Scientist: The site on this class IV adenylate cyclase from Thermoprotei mixes greasy strand residues with lysines and acidic side chains. How does a small helical binder cover the first while accommodating the charges?

The target: MLSWNNIEGSGLLESIEIEVKIKPKASPKYIKEKLSSHGSIFLYKVLEKDVYWQHPCRDFVKTDEALRTRVMIKDEGVEECILTYKGPRQKSVFKKREEIEVHADNCVKLGKLLEQLGFVKVATIVKDREYYRLDNCLVSLDLVKDLGFFVEIECSERDIERVLRALDIDYIVVEETYLELMLKKAKKKANTI

The starting minibinder, 63 residues long: MSEEMEEFLELVQDFKELYEYRRKQRKEDGEEDDEDEEEEEEQEFEEMLQSFKKKFLKLEAQR

The predicted pose of the binder on its target:
Amino acid sequence: MLSWNNIEGSGLLESIEIEVKIKPKASPKYIKEKLSSHGSIFLYKVLEKDVYWQHPCRDFVKTDEALRTRVMIKDEGVEECILTYKGPRQKSVFKKREEIEVHADNCVKLGKLLEQLGFVKVATIVKDREYYRLDNCLVSLDLVKDLGFFVEIECSERDIERVLRALDIDYIVVEETYLELMLKKAKKKANTI
Amino acid sequence: MSEEMEEFLELVQDFKELYEYRRKQRKEDGEEDDEDEEEEEEQEFEEMLQSFKKKFLKLEAQR
């Protein structure tokens, strides 16, 4: 089933996100070739800057929630701003959580609004992302600054398993979100000094 | 300097640092040295940033 996040075009989207993140042992070039050989369609390339926000009264670490503002720079310098809420992860073979997205016209003002409401920045993640569609799956090839290269596959659980088999590569399933990985890296750096 | 200009400059810097990270990762992974591919990627990245700068400055001029 296609993800509605990219189709509706409205400023408010709500869906259940099911995905897997893997750290492949194959090169990005090889993975692109495998996707192509299975009939994937390249969608677009994007530069993303994500800022994650902590609620002033709810400990998102304890509740397993996330709030993110994202600046996207697409082809020809087109800029987009997205506010995303992610609900607690539900028990599943793959990551499964409610996702609510809203487009905004100005990420600088959006960040100021969140600060006025008491939200605090806790991490920034910068990445180069390429999106592909393979059947009903959205596949992203992510180069994440300071974390490395990852592949994410978003679709139904059965379709995720099929895509993983089609890629036929060695990989490690990464249970952590990019936020969790970045916070671990920051904590490890602080303990070393 | 306006907050929007400051955020714009920070964003440009963040993506330049991402590009440098990409180059570093290719060297550490031992990928084949293809100077033409690296130059093409650098040019594409710079063109995207220039397009972004142009759109930003046009919007600021309309204020």

Colleague: It lays its first helix across the strands, with the second alongside. Every structure and outcome here is a model's prediction, with no assay behind it.

Scientist: What does Y21K do in the binder's first helix?

Colleague: Computed binding goes down sharply. Y21 lies against the target's L143, V144, K145, D146 and G148, and hydrogen-bonds to the G148 backbone. The lysine variant cannot be placed reliably, probably because a flexible, charged chain is no substitute for that broad ring.

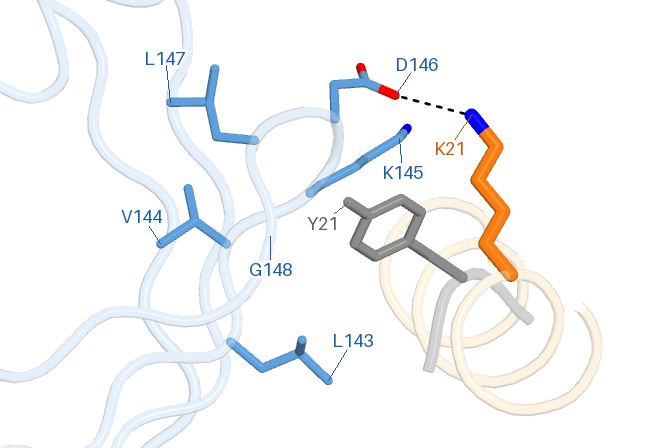
Y21K near the target's L143 to G148, with the old side chain gray, the new one orange and target residues blue. These views use one predicted model apiece and draw its polar contacts as dashes; the text counts only contacts that most of the models share.

Scientist: And L18D, about a turn earlier?

Colleague: It is also a far poorer predicted binder, with no dependable placement. L18 rests on the target's V126, K127, D128 and K145. Aspartate presumably gives up nonpolar cover and brings a negative charge close to D128.

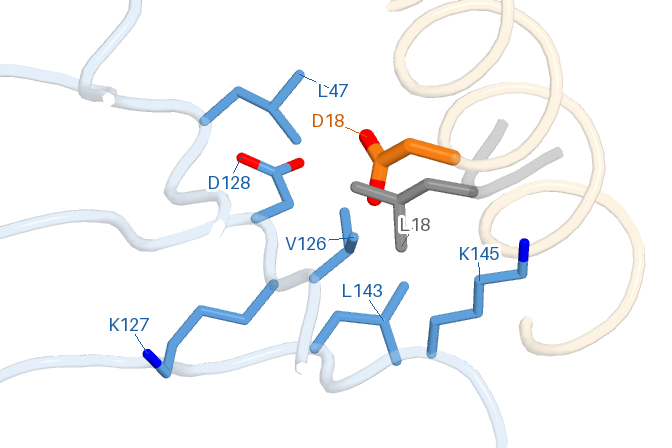
L18D with target residues including V126, K127, D128 and K145.

Scientist: What about its neighbour, E17D?

Colleague: That is predicted to be tolerated, with essentially no change. The shorter acid still touches the target's K145 but loses the salt bridge to it, which suggests the bridge contributes little. The starting design remains the incumbent.

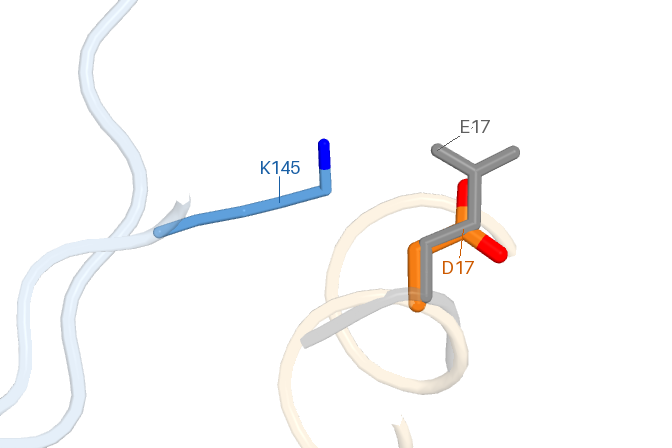
E17D beside the target's K145.

Scientist: How does F15N/E37Q/M48F fare?

Colleague: Predicted affinity decreases. In the first helix, F15 touches the target's L47, E48, I73 and V126, whereas asparagine keeps only L47. In the second, M48 meets L47 and I73, but phenylalanine just grazes I73, and the binder's F52 loses I73 too. Q37 drops a faint contact with the target's K29, which pairs with the binder's D34 instead. Thinner hydrophobic cover is a plausible cause, though no replacement can be singled out.

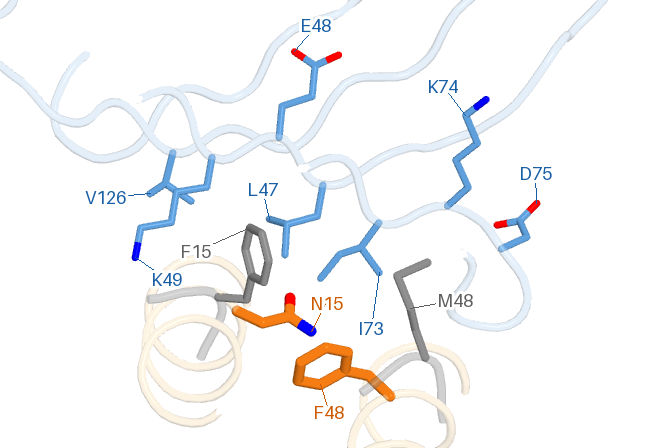
F15N and M48F with target residues including L47, E48, I73 and V126.

Scientist: And L18R/Y21H/M48L?

Colleague: This is predicted to weaken binding greatly, and there is no trustworthy arrangement from which to read new contacts. It puts a charge where L18 meets the target's V126, shrinks the ring by G148 and introduces a branched chain by L47 and I73. Any of these could contribute.

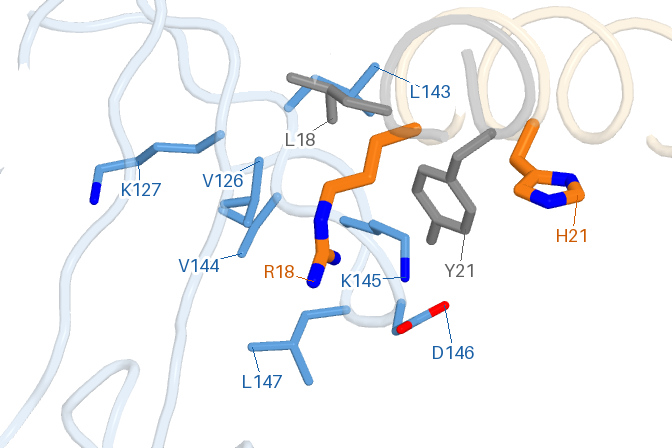
L18R and Y21H, laid onto the earlier design's pose, near the target's V126, K127 and L143 to L147.

Scientist: What happens with E3K/L18Y/E37V?

Colleague: Computed binding drops steeply, and the binder's position becomes uncertain. E3, near the start of the first helix, forms a salt bridge with the target's K112, which lysine would be expected to repel. Tyrosine may be too bulky for the L18 site, while E37 has only its faint K29 contact to lose. Their effects cannot be separated.

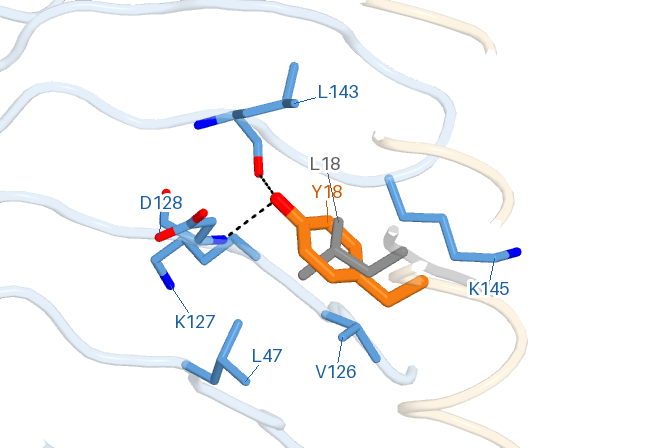
L18Y with target residues including V126, K127, D128 and K145.

Scientist: In the second helix, what does E40R/S51K do?

Colleague: Predicted affinity increases, and this variant becomes the incumbent. S51 already touches E76 in a target loop, and lysine keeps that contact while adding a salt bridge. Position 40 makes no lasting target contact with either side chain. The new charge pair is a reasonable explanation, but R40 could matter indirectly.

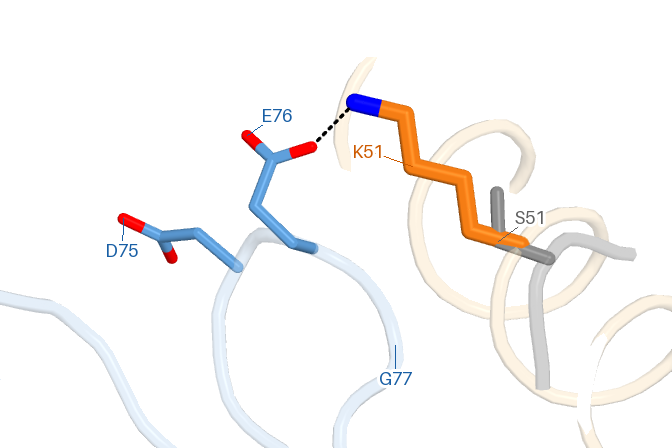
S51K beside the target's D75, E76 and G77.

Scientist: And E4W, near the binder's N terminus?

Colleague: It is a poorer predicted binder. In the incumbent, E4 brushes the target's N106, V108 and K109. Tryptophan only skims N106 and V108, and the binder's K55 loses contact with the target's V78. The large ring apparently finds no snug place at this partly polar edge.

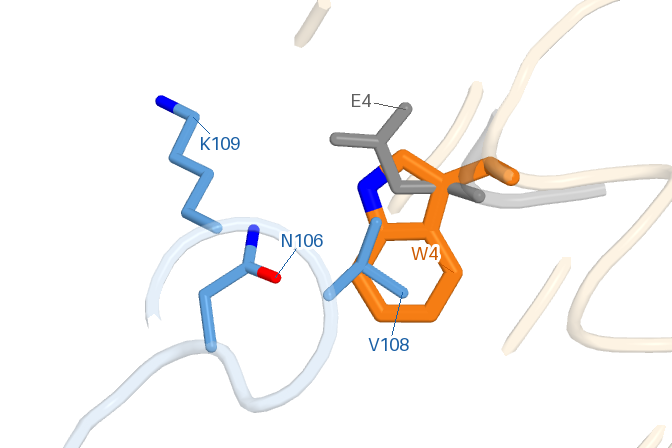
E4W near the target's N106, V108 and K109.

Scientist: What about F15W/L18Y?

Colleague: The pair is predicted to be severely damaging, with no convincing bound arrangement. F15 and L18 sit close together on the first helix, both touching the target's V126. Enlarging both may crowd the strand surface, although neither replacement is tested alone.

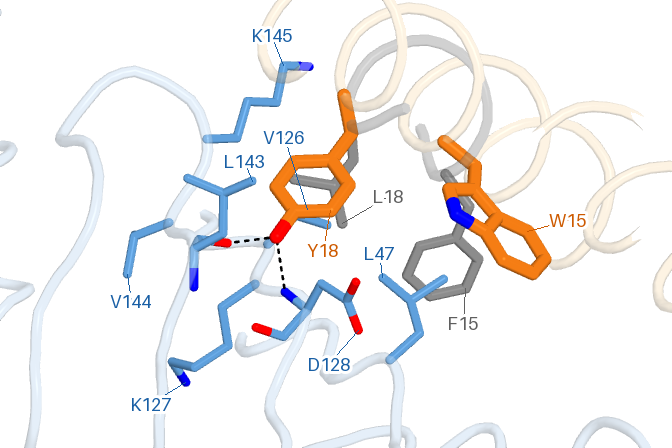
F15W and L18Y with target residues including L47, V126, K127 and D128.

Scientist: How does F8Y, also in the first helix, come out?

Colleague: It is predicted to be advantageous and joins E40R/S51K in the incumbent. Neither ring makes sustained contact with the target. Elsewhere, the binder's E4 gains a hydrogen bond to the target's N106, while K55 leaves V78. The hydroxyl may act indirectly, but the contacts do not establish how.

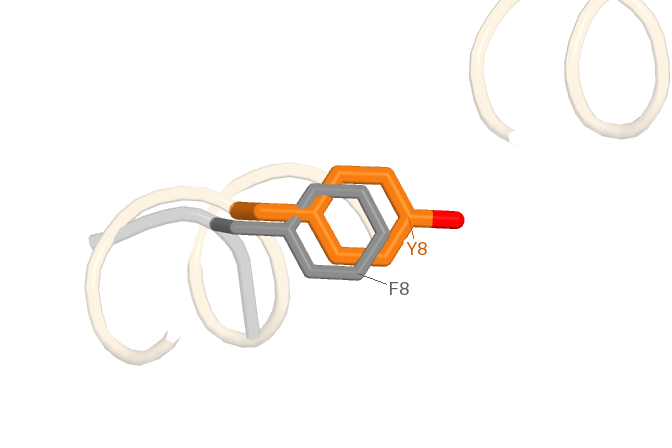
F8Y, with no target residue close enough to draw.

Scientist: And E41F in the second helix?

Colleague: Computed binding goes down a long way. Neither side chain engages the target consistently. The binder's K51 loses its salt bridge to the target's E76, while E4 gains contact with V108. Such remote changes do not readily explain so large a loss.

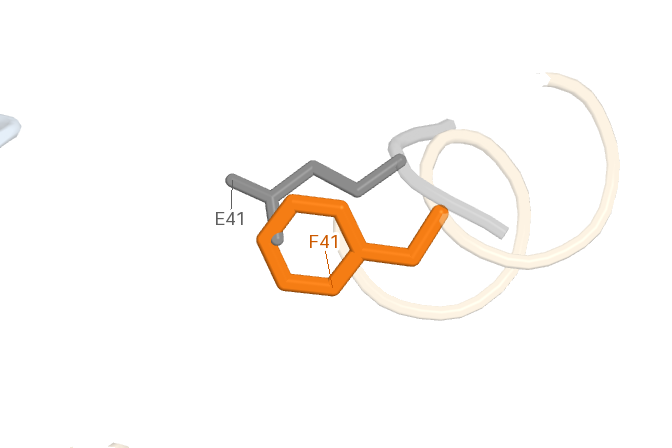
E41F, with no target residue close enough to draw.

Scientist: What does E44I do, a turn further along?

Colleague: It is predicted to weaken binding. E44 only grazes the target's K45, while isoleucine settles against L47 and the binder shifts. Its Y19 now touches and hydrogen-bonds to the target's D128, E4 meets V108, and R22 moves clear of the like-charged K45. However, L11 loses V71 and F15 loses I73. The new contacts seem not to repay the disturbed hydrophobic ones.

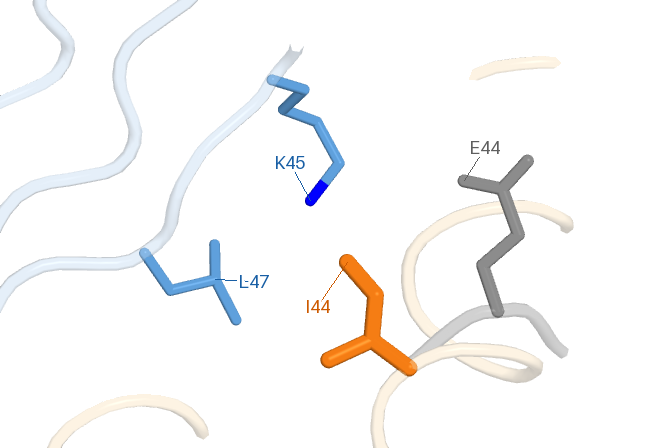
E44I near the target's K45 and L47, with the old binder laid onto the new pose.

Scientist: And L18W/Y21L/R22H?

Colleague: Predicted affinity decreases heavily, and no placement is reliable. Tryptophan adds bulk by the target's V126, and leucine lacks the hydroxyl and ring of Y21. R22, also in the first helix, touches L143 and forms a salt bridge with D128, which a mostly neutral histidine would struggle to keep. The blame cannot be apportioned.

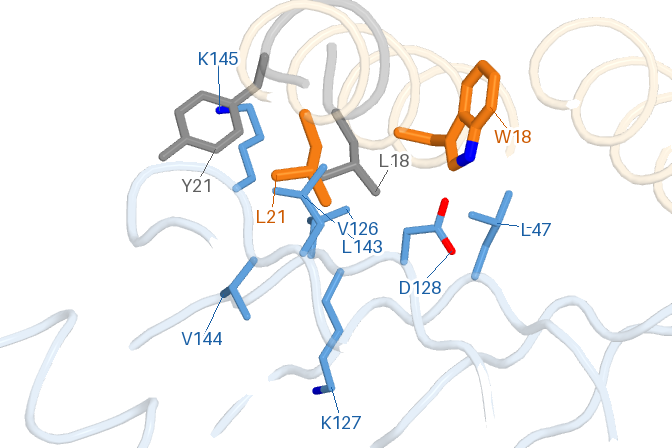
L18W and Y21L, laid onto the earlier design's pose, with target residues including V126, D128, L143 and K145.

Scientist: What does E17D do on the present incumbent?

Colleague: Computed binding is about unchanged, and the replacement is not kept. Here both acids touch the target's K145 without a salt bridge, so length seems to matter little. New contacts from the binder's M48 to D75 and K55 to V78 bring no evident benefit.

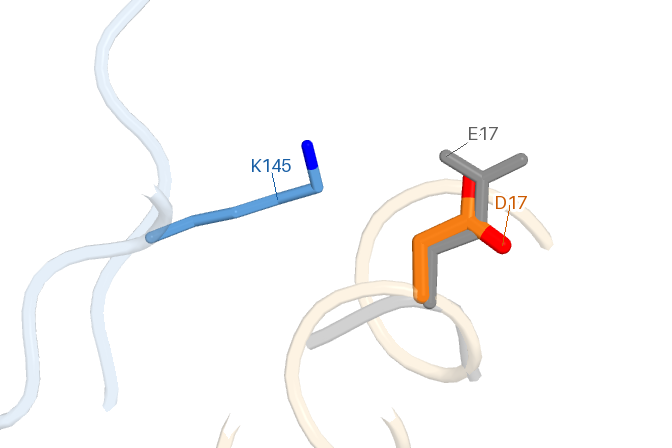
E17D next to the target's K145.

Scientist: And E47R in the binder's second helix?

Colleague: That is a much poorer predicted binder. Neither side chain holds a target contact. The nearby K51 loses its salt bridge to the target's E76 and touches G77, while K55 pairs with E79. Reversing the charge may rearrange these lysines, but the size of the loss is unexplained.

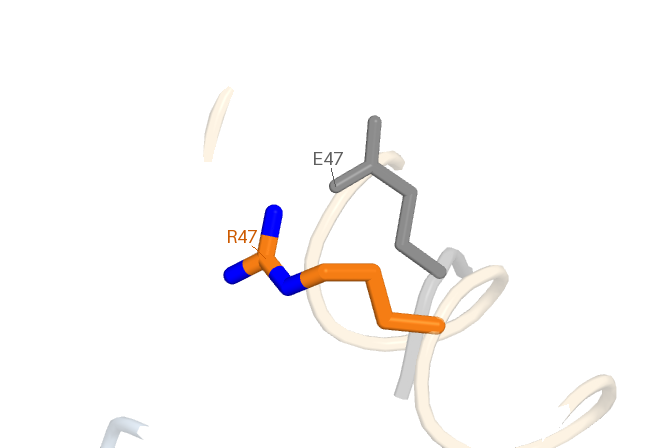
E47R, with the old binder laid onto the new pose and no target residue close enough to draw.

Scientist: What about L11T/R22K/K55E?

Colleague: It is predicted to strengthen binding and becomes the incumbent. In the first helix, L11 touches the target's K49 and V71; threonine gives up V71 but hydrogen-bonds to K49. The binder's E7 adds a salt bridge to K49, F15 reaches it too, and E4 meets V108, though D14 now keeps only its salt bridge to K49. K22 preserves arginine's contacts with D128 and L143, still near the positive K45.

In the second helix, position 55 moves from the target's G77 to V78, placing its new acid near E80, and K51 loses E76 altogether. Better polar pairing around K49 may outweigh those drawbacks, but no replacement earns the credit alone.

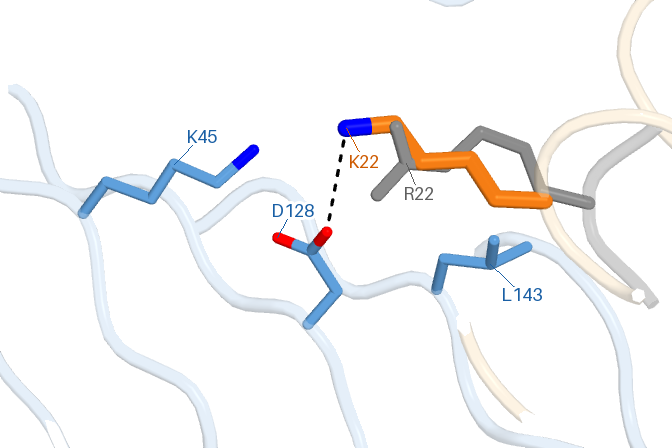
R22K with the target's K45, D128 and L143.

Scientist: Which design is best overall?

Colleague: That one, a far better predicted binder than the start. It carries F8Y/L11T/R22K/E40R/S51K/K55E, and its interface is modelled with confidence.

Its sequence: MSEEMEEYLETVQDFKELYEYKRKQRKEDGEEDDEDEEEREEQEFEEMLQKFKKEFLKLEAQR

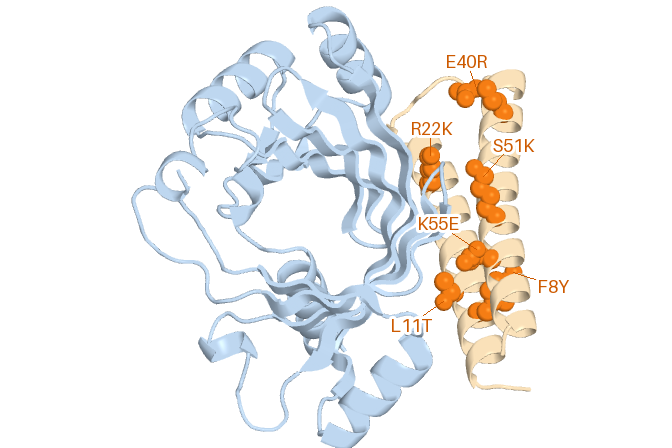
The final complex, with the target pale blue, the binder pale orange and side chains that differ from the start as orange spheres.

Scientist: So what does this target want from a binder?

Colleague: The predictions favor a hydrophobic centre on the first helix: F15 over the target's L47, I73 and V126, L18 against V126 and K127, and Y21 beside L143, hydrogen-bonded to the G148 backbone. Every variant altering these loses computed binding, though only L18D and Y21K isolate a position. The binder's F45, M48 and F52 extend the cover over L47 and I73.

Around that centre, they favor complementary polar groups: acids at binder positions 7, 10 and 14 and threonine at 11 around the target's K49, an acid at 3 for K112, and a positive side chain at 22 for D128. Either acid serves at 17. Lysine suits 51, where it ends up hydrogen-bonded to the D75 backbone, so its E76 bridge appears dispensable.

They disfavor charge or extra bulk at 18, losing the tyrosine at 21, and swapping the glutamates at 4, 41 and 44 for large hydrophobic side chains or the one at 47 for arginine. Even positions that hardly meet the target can change predicted affinity considerably.